# Mutational analysis of a minibinder against a CdiI immunity protein domain-containing protein

The target was the CdiI immunity protein domain-containing protein from Gemmataceae.

Target sequence: MLGLGQAMRADICSSDDYDTRDRLAAAIRTLGGVHESEWESLGVGLHRFHFPEGELSVFVDAWLVDIAGPDQLVQQVLQLISGRDHG

Starting binder sequence: SFLSRAELERIKVRRSGFADIVREGLGEKVNFDVDGLMDVLLERNGPDRVTPEAAQEFLNRFLASAEKYLRERGKEEVVEATRIFKAAIRV

Predicted complex (target, then binder):
Amino acid sequence: MLGLGQAMRADICSSDDYDTRDRLAAAIRTLGGVHESEWESLGVGLHRFHFPEGELSVFVDAWLVDIAGPDQLVQQVLQLISGRDHG
Amino acid sequence: SFLSRAELERIKVRRSGFADIVREGLGEKVNFDVDGLMDVLLERNGPDRVTPEAAQEFLNRFLASAEKYLRERGKEEVVEATRIFKAAIRV
């Protein structure tokens, strides 16, 4: 048991927002995510990525792309996708 | 709270029936993994957090998404064949 804080879930974008989806993929890569597994059927998908902090899941359906994982990891992904300067 | 074993088996049966209809309509060209769908349900909700309401909400969303996917690919006859199934998969 890692006990690294709570998991959270965050909506990322609509499924037809390919620019944001590309930024999500890039953010995961930047943070060192290793693709672990993929399940996809009829336009619905689950993609799992392994990180030292735990596992990040990316869910895709016909309308929405969302992620779930350790709170700090999800927050880091959100910050990278926004492109905000952190000072 | 955990779903009961009976509830989990009902979800599996409902899920499998939908998958069979989709495979039949698409002529077995689509790789559909029924067990994988259960894994997605558990991943989105966490194994300790799957309630009948969460399971029902996920199943409804999956079916609606699958219908949109099929309509976009001109498979209206498959969509129509599955709509009765939506009422039958209530948890």

All structures described here were modelled, and each statement that a variant bound better or worse reflects how a structure prediction model scored its interface, not a laboratory measurement.

## V40→I

The first variant carried a single mutation in the starting design, which served as the initial parent sequence. V40 lay in the binder's second helix, where its side chain rested against W39, L46 and F59 of the target, a nonpolar surface. V40→I kept the side chain hydrophobic and branched but made it slightly larger.

The variant scored level with the parent sequence, so V40 was retained. I40 met the same three target residues, and the extra carbon apparently neither improved nor disturbed a contact that was already well matched in polarity.

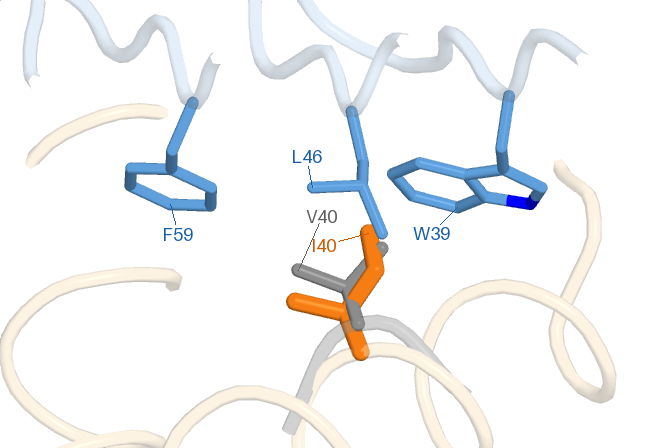
V40→I in close-up, with the old side chain in gray, the new one in orange and target residues W39, L46 and F59 in blue. Only one of the repeated predictions is pictured each time, with dashes for its possible hydrogen bonds; a bond that most other predictions lack is treated as absent in the text.

## R61→N and K75→A

Two mutations were combined in the next variant. R61, in the third helix, packed on the target's D61 and formed a salt bridge with it. K75 sat in a loop and had no steady contact with the target. R61→N replaced a long, positively charged side chain with a short, neutral one, while K75→A removed a second positive charge.

This double variant was a better predicted binder than the parent sequence, and both mutations were carried forward. N61 made only slight contact with the target's W63, and A75, like the lysine before it, touched nothing on the target. The contacts do not explain the gain, since a salt bridge was lost and no comparable interaction replaced it. Nor can the improvement be assigned to either mutation, because they were made together.

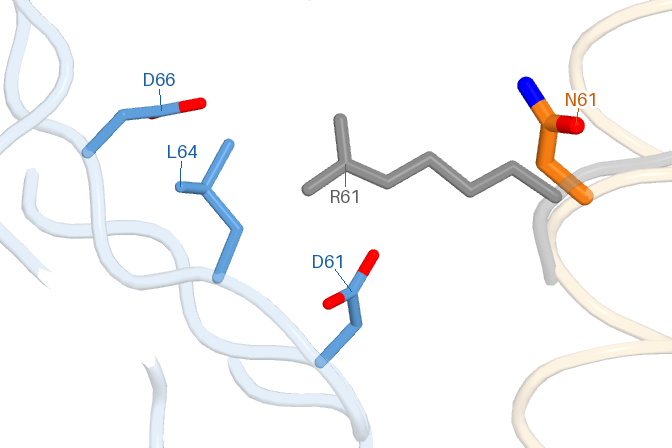
R61→N in close-up, with target residues D61, L64 and D66.

## S65→I

S65 was located on the third helix, one turn beyond position 61. Its side chain hydrogen-bonded to the backbone of the target's A62 and packed on W63. S65→I exchanged this small polar residue for a bulkier, purely hydrophobic one.

The score fell far below that of the parent sequence, and S65 was kept. The model did not place the variant reliably enough for new contacts to be described. A likely reason is that isoleucine could not make the serine's hydrogen bond and needed more room than the serine had occupied.

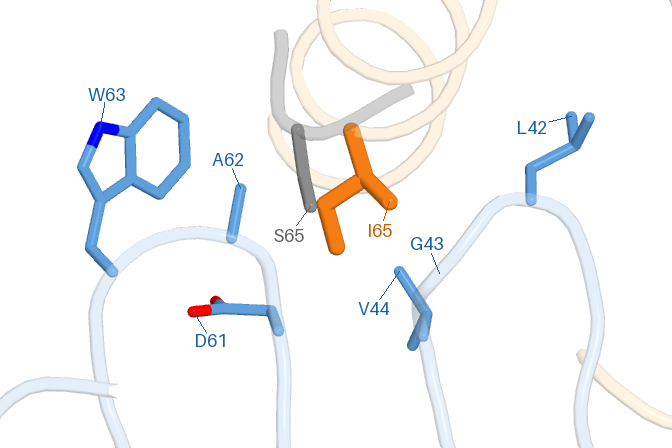
S65→I in close-up, with the variant laid onto the earlier design's pose and target residues L42, G43, V44, D61, A62 and W63 shown.

## S65→Y

The same serine, with its hydrogen bond to the backbone of A62 and its contact with W63, was next replaced by tyrosine. Unlike isoleucine, tyrosine has a hydroxyl group and can form hydrogen bonds, but it carries that group at the end of a large aromatic ring.

S65→Y was a far poorer predicted binder than the parent sequence, and the mutation was dropped. Its modelled position was too uncertain for any contact to be assigned to Y65. Since a side chain with a hydroxyl group fared no better than isoleucine, size seems the more probable difficulty at this position.

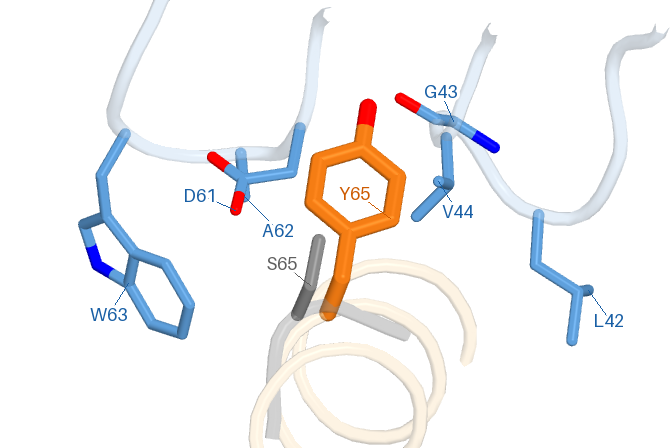
S65→Y in close-up, with the variant laid onto the earlier design's pose and target residues L42, G43, V44, D61, A62 and W63 shown.

## K68→P

K68 lay further along the third helix. Despite its charge, its recorded contacts were packing contacts, made against A62 and W63 of the target. K68→P introduced a compact nonpolar residue whose ring restrains the backbone.

Far below the parent sequence in score, this variant was not carried forward. No trustworthy arrangement of P68 against the target emerged. Proline lacks the backbone hydrogen that helices use in their internal hydrogen bonding, so the mutation probably disturbed the helix itself.

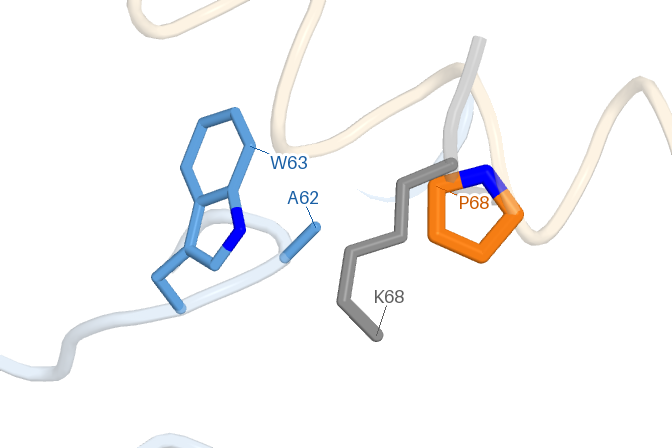
K68→P in close-up, with the variant laid onto the earlier design's pose and target residues A62 and W63 shown.

## S65→E and K68→R

This variant changed two neighboring positions of the third helix. S65 still supplied the hydrogen bond to the backbone of A62 and packed on W63, and K68 packed on A62 and W63. S65→E brought in a longer, negatively charged side chain, whereas K68→R preserved the positive charge in a bulkier form.

The pair scored far below the parent sequence, which remained unchanged. Contacts for E65 and R68 could not be read from the model with confidence. The larger side chain at position 65 may have been one cause, in line with the isoleucine and tyrosine variants, but the separate effect of K68→R was not tested.

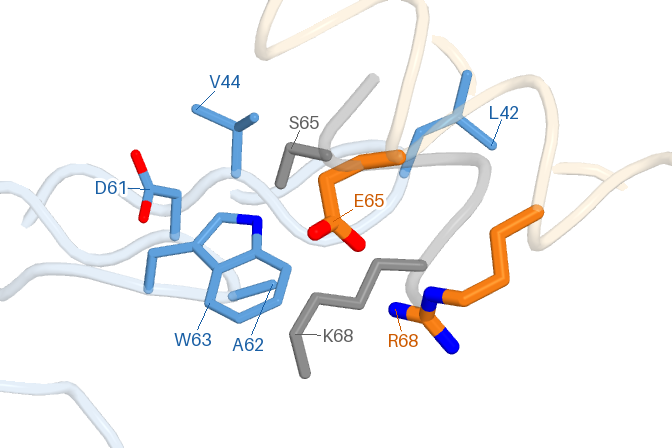
S65→E and K68→R in close-up, with target residues L42, V44, D61, A62 and W63.

## R44→F

R44 occupied the second helix and had several roles. Its side chain packed on the target's F59 and formed a salt bridge with D66, although it also lay near the like-charged R9. Its backbone hydrogen-bonded to R9. R44→F removed the positive charge and supplied an aromatic ring.

R44→F was a poorer predicted binder than the parent sequence, by a plain margin, and R44 was restored. The contacts of F44 were left unresolved. Phenylalanine could in principle have packed against F59, but it could not pair with D66, and the loss of that charge is the likeliest explanation.

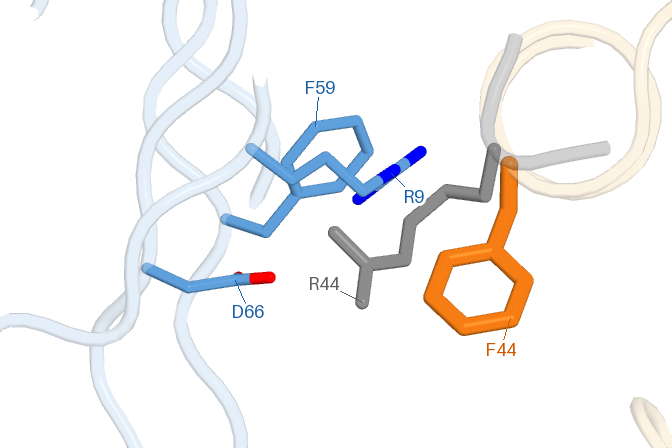
R44→F in close-up, with target residues R9, F59 and D66.

## E43→R, R44→H and F62→Y

Three mutations were made together here. E43, on the second helix, packed on the target's L46 and formed a salt bridge with R48. Its neighbor R44 retained the contacts with R9, F59 and D66 described above. F62, on the third helix, packed on L42 and V44. The changes reversed the charge at position 43, shortened and weakened the positive group at position 44, and added a hydroxyl group at position 62.

The triple variant scored below the parent sequence and was set aside. R43 now faced the target's R48 with the same charge, and H44 packed on L46 without the former salt bridge to D66. Y62 gained a hydrogen bond to S41 and packed on S41 and V44. Lost charge pairing at positions 43 and 44 probably outweighed the new hydrogen bond, but the share of each mutation remained unknown.

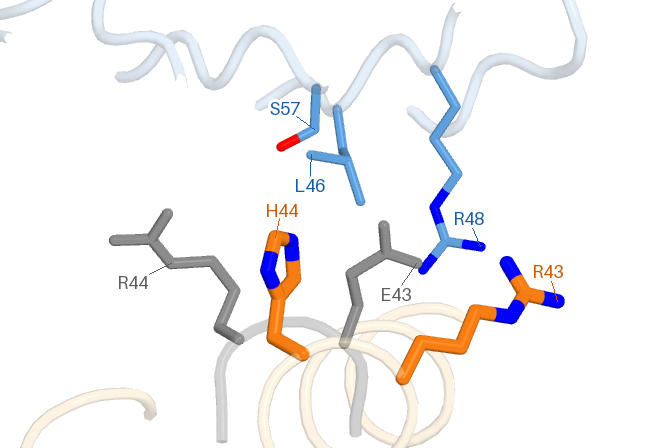
E43→R and R44→H in close-up, with the old binder laid onto the new pose and target residues L46, R48 and S57 shown.

## A66→W

A66, on the third helix, packed its small methyl group on the target's L42. A66→W kept a nonpolar character but replaced one of the smallest side chains with the largest.

The result was a far poorer predicted binder than the parent sequence, and A66 stayed in place. W66 had no dependable position in the model. Tryptophan was probably too bulky for a site where alanine already sat against the target.

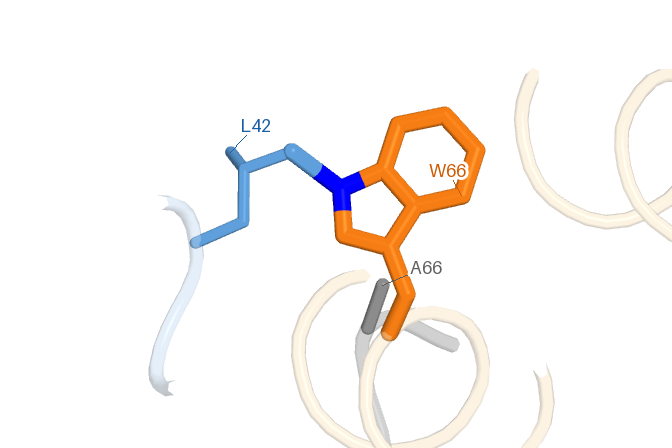
A66→W in close-up, with target residue L42.

## G36→V

G36 belonged to the second helix and made only light contact with the target's W39. G36→V gave this position a branched hydrophobic side chain where previously there had been none.

Here too the score dropped far below that of the parent sequence, and the glycine was kept. The predicted pose was not firm enough to show what V36 touched. The added bulk beside W39 may have crowded the interface, even though valine and tryptophan are compatible in polarity.

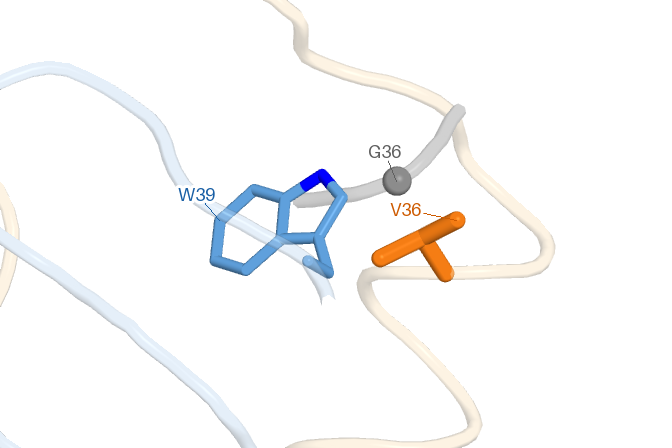
G36→V in close-up, with target residue W39.

## G36→H and A66→M

Both small residues were enlarged in this variant. G36 touched W39 lightly, and A66 packed on L42. G36→H introduced a polar aromatic ring, while A66→M introduced a long, flexible hydrophobic chain.

The double variant ended far below the parent sequence, and neither mutation was adopted. The model gave no reliable contacts for H36 or M66. Added size is again a reasonable suspicion, given the valine and tryptophan variants, although this pair could not show which position was responsible.

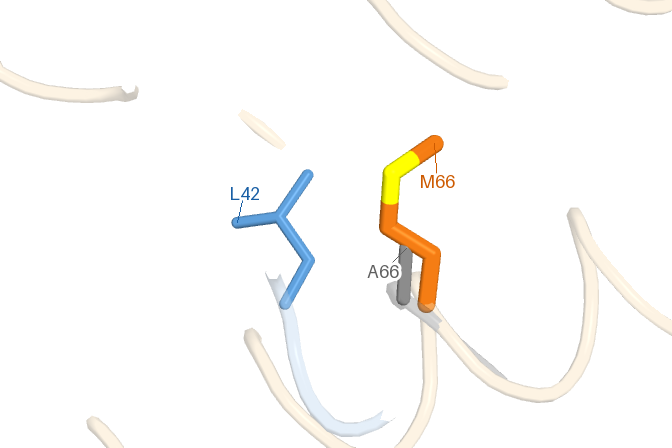
A66→M in close-up, with target residue L42.

## R44→Q and P47→W

R44 was changed again, this time together with a loop residue. R44 still packed on F59, formed its salt bridge with D66 and made its backbone hydrogen bond to R9. P47 had no steady contact with the target. R44→Q kept a polar side chain but removed its charge, and P47→W placed a large aromatic group in the loop.

This combination was a far poorer predicted binder than the parent sequence and was discarded. Neither Q44 nor W47 could be positioned with confidence. Glutamine can form hydrogen bonds but not a salt bridge with D66, which may have contributed, while the effect of P47→W could not be separated.

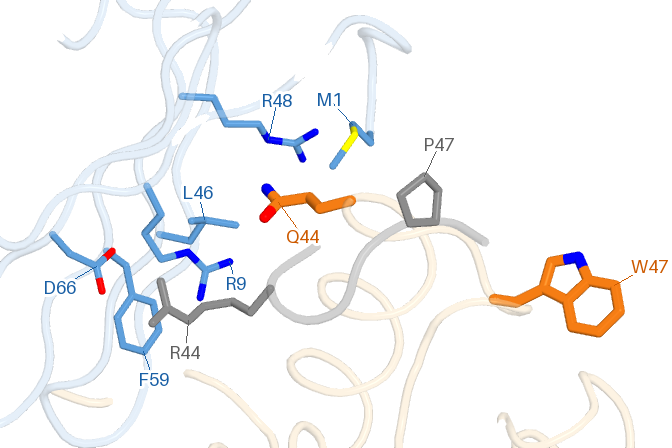
R44→Q and P47→W in close-up, with the variant laid onto the earlier design's pose and target residues M1, R9, L46, R48, F59 and D66 shown.

## R44→G

A further variant changed R44 alone. The contacts at stake were the same: packing on F59, the salt bridge with D66, the nearby like charge of R9 and the backbone hydrogen bond to that residue. R44→G removed the side chain entirely.

R44→G scored far below the parent sequence, so the arginine was retained. No contact of G44 could be stated reliably. With no side chain, glycine could neither cover F59 nor pair with D66, which plausibly accounts for the drop.

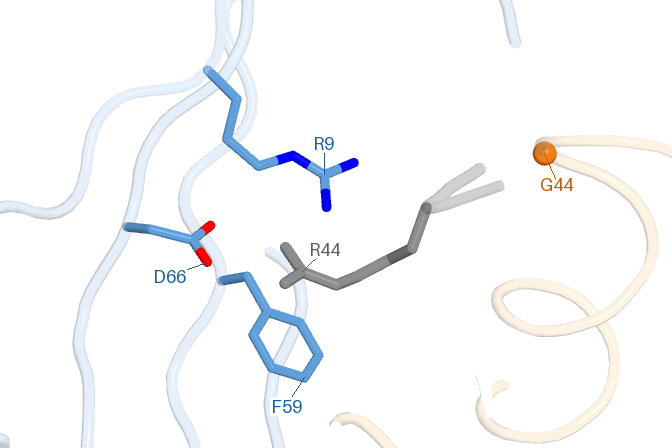
R44→G in close-up, with the variant laid onto the earlier design's pose and target residues R9, F59 and D66 shown.

## R15→L, K29→D and G74→D

Three positions without steady target contacts were mutated together. R15 lay in the first helix, and K29 and G74 lay in loops. R15→L replaced a positive charge with a hydrophobic side chain, K29→D reversed a charge, and G74→D added a negative one.

The triple variant scored above the parent sequence, and all three mutations were carried forward. None of the new residues touched the target. Elsewhere, D33 gained a backbone hydrogen bond to W39, while V30 lost its packing on L42 and E43 its packing on L46. These mixed changes do not clearly explain the improvement, and no single mutation can be credited with it.

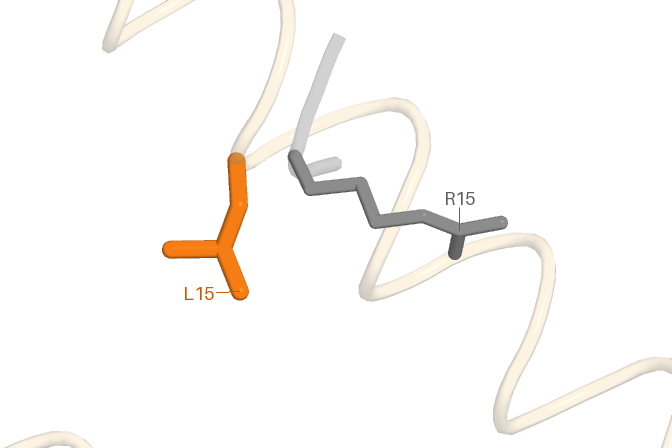
R15→L in close-up, where no target residue is close enough to be drawn.

## K68→I

K68 still packed on A62 and W63 of the target. K68→I replaced its long, charged side chain with a shorter, branched and fully hydrophobic one.

The variant was a better predicted binder than the parent sequence, and I68 was adopted. It packed on the same two residues, A62 and W63. An uncharged side chain probably suited these nonpolar neighbors better than lysine, and isoleucine, unlike proline, is compatible with a helix.

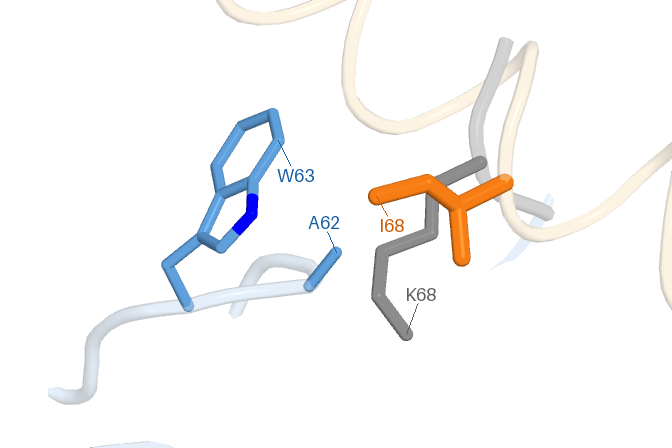
K68→I in close-up, with target residues A62 and W63.

## V40→L and A66→V

This variant paired two hydrophobic substitutions. V40 packed on W39, L46 and F59, and A66 packed on L42. V40→L moved the branch point further along the side chain, and A66→V enlarged the alanine modestly.

Its score was far below that of the parent sequence, and both original residues were kept. The contacts of L40 and V66 remained uncertain. Extra bulk at position 66 may have been harmful, as the tryptophan variant suggested, but a contribution from leucine at position 40 could not be excluded.

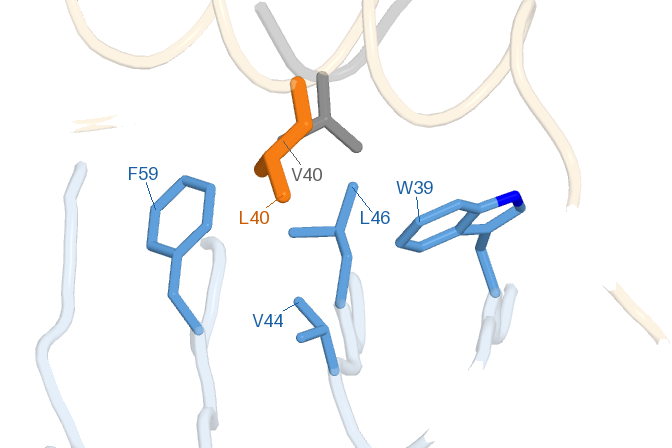
V40→L in close-up, with target residues W39, V44, L46 and F59.

## L37→A

L37, on the second helix, packed on the target's W39. L37→A kept the position nonpolar but removed most of the side chain.

The variant was a far poorer predicted binder than the parent sequence, and L37 was retained. No secure placement was obtained for A37. Alanine was probably too small to cover W39 as leucine had done.

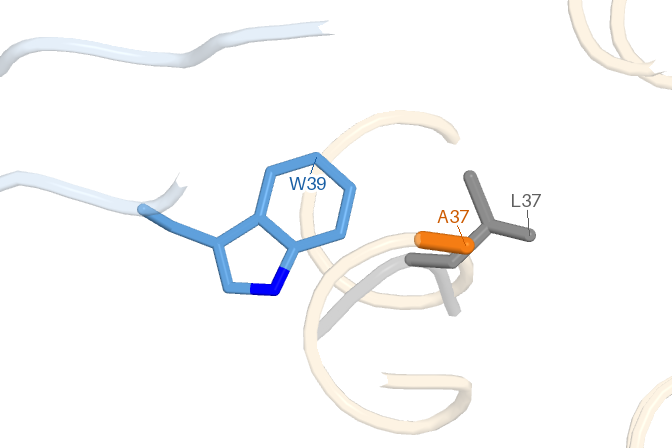
L37→A in close-up, with target residue W39.

## N61→R

The last variant returned to position 61 on the third helix, where N61 made only slight contact with W63. N61→R restored the residue found in the starting design, now within a parent sequence that had changed at several other positions.

It scored above the parent sequence and was carried forward. R61 packed on F59 and D61 and formed salt bridges with both D61 and D66. R44 also gained packing on L46 and hydrogen bonds to the side chain and backbone of S57, whereas S65 lost its packing on W63. A positive charge near two acidic target residues is the likely basis of the gain.

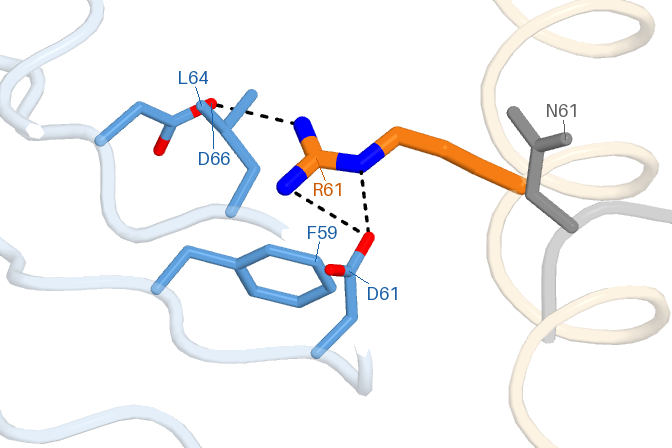
N61→R in close-up, with target residues F59, D61, L64 and D66.

## The final design

The N61→R variant was the best design overall and scored far above the starting design. Because position 61 had returned to arginine, the final sequence differed from the start by R15→L, K29→D, K68→I, G74→D and K75→A. Of these, only I68 touched the target in the model.

Final binder sequence: SFLSRAELERIKVRLSGFADIVREGLGEDVNFDVDGLMDVLLERNGPDRVTPEAAQEFLNRFLASAEIYLRERDAEEVVEATRIFKAAIRV

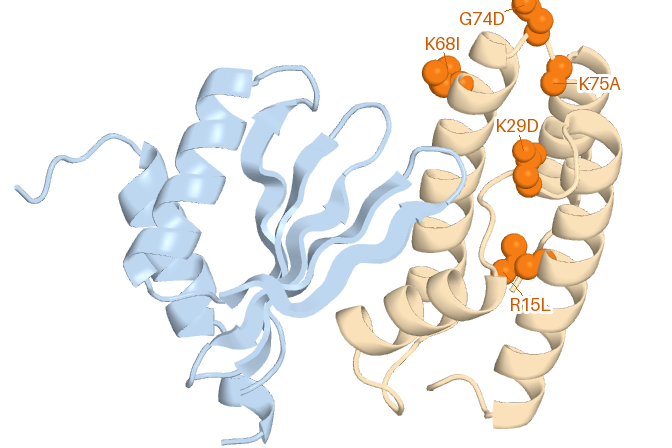
The whole final complex, with the target in pale blue, the binder in pale orange and the side chains that differ from the start as orange spheres.

## What this target wants from a binder

The predictions favored a binder that covers the target's nonpolar surface with well-sized hydrophobic side chains and places positive charge near its acidic residues. On the second helix, L37 covered W39, and shortening it to alanine was strongly disfavored. V40 met W39, L46 and F59. Isoleucine served equally well there, while leucine was tested only alongside A66→V. On the third helix, F62 packed on S41, L42 and V44 in the final model, and position 68 favored isoleucine against A62 and W63. Proline should be avoided at position 68.

Charge mattered most clearly at position 44. Arginine reached D66 and F59, and every replacement scored lower, although histidine and glutamine were tested only in combinations. Position 61 also favored arginine in the final context, near D61 and D66. The earlier gain with asparagine came together with K75→A, so it does not show that asparagine was preferred. E43 paired with the target's R48, and a negative charge is the sensible choice there, though its reversal was tested only with other mutations.

Small residues were favored where the helices came close to the target: G36 beside W39, S65 at the backbone of A62, and A66 against L42. Larger replacements at these positions scored far lower in every variant, including the single mutations G36→V, S65→I, S65→Y and A66→W. Finally, mutations away from the interface accompanied two of the gains, but they were made in groups and their contacts offered no clear explanation. They are better treated as candidates for separate testing than as rules.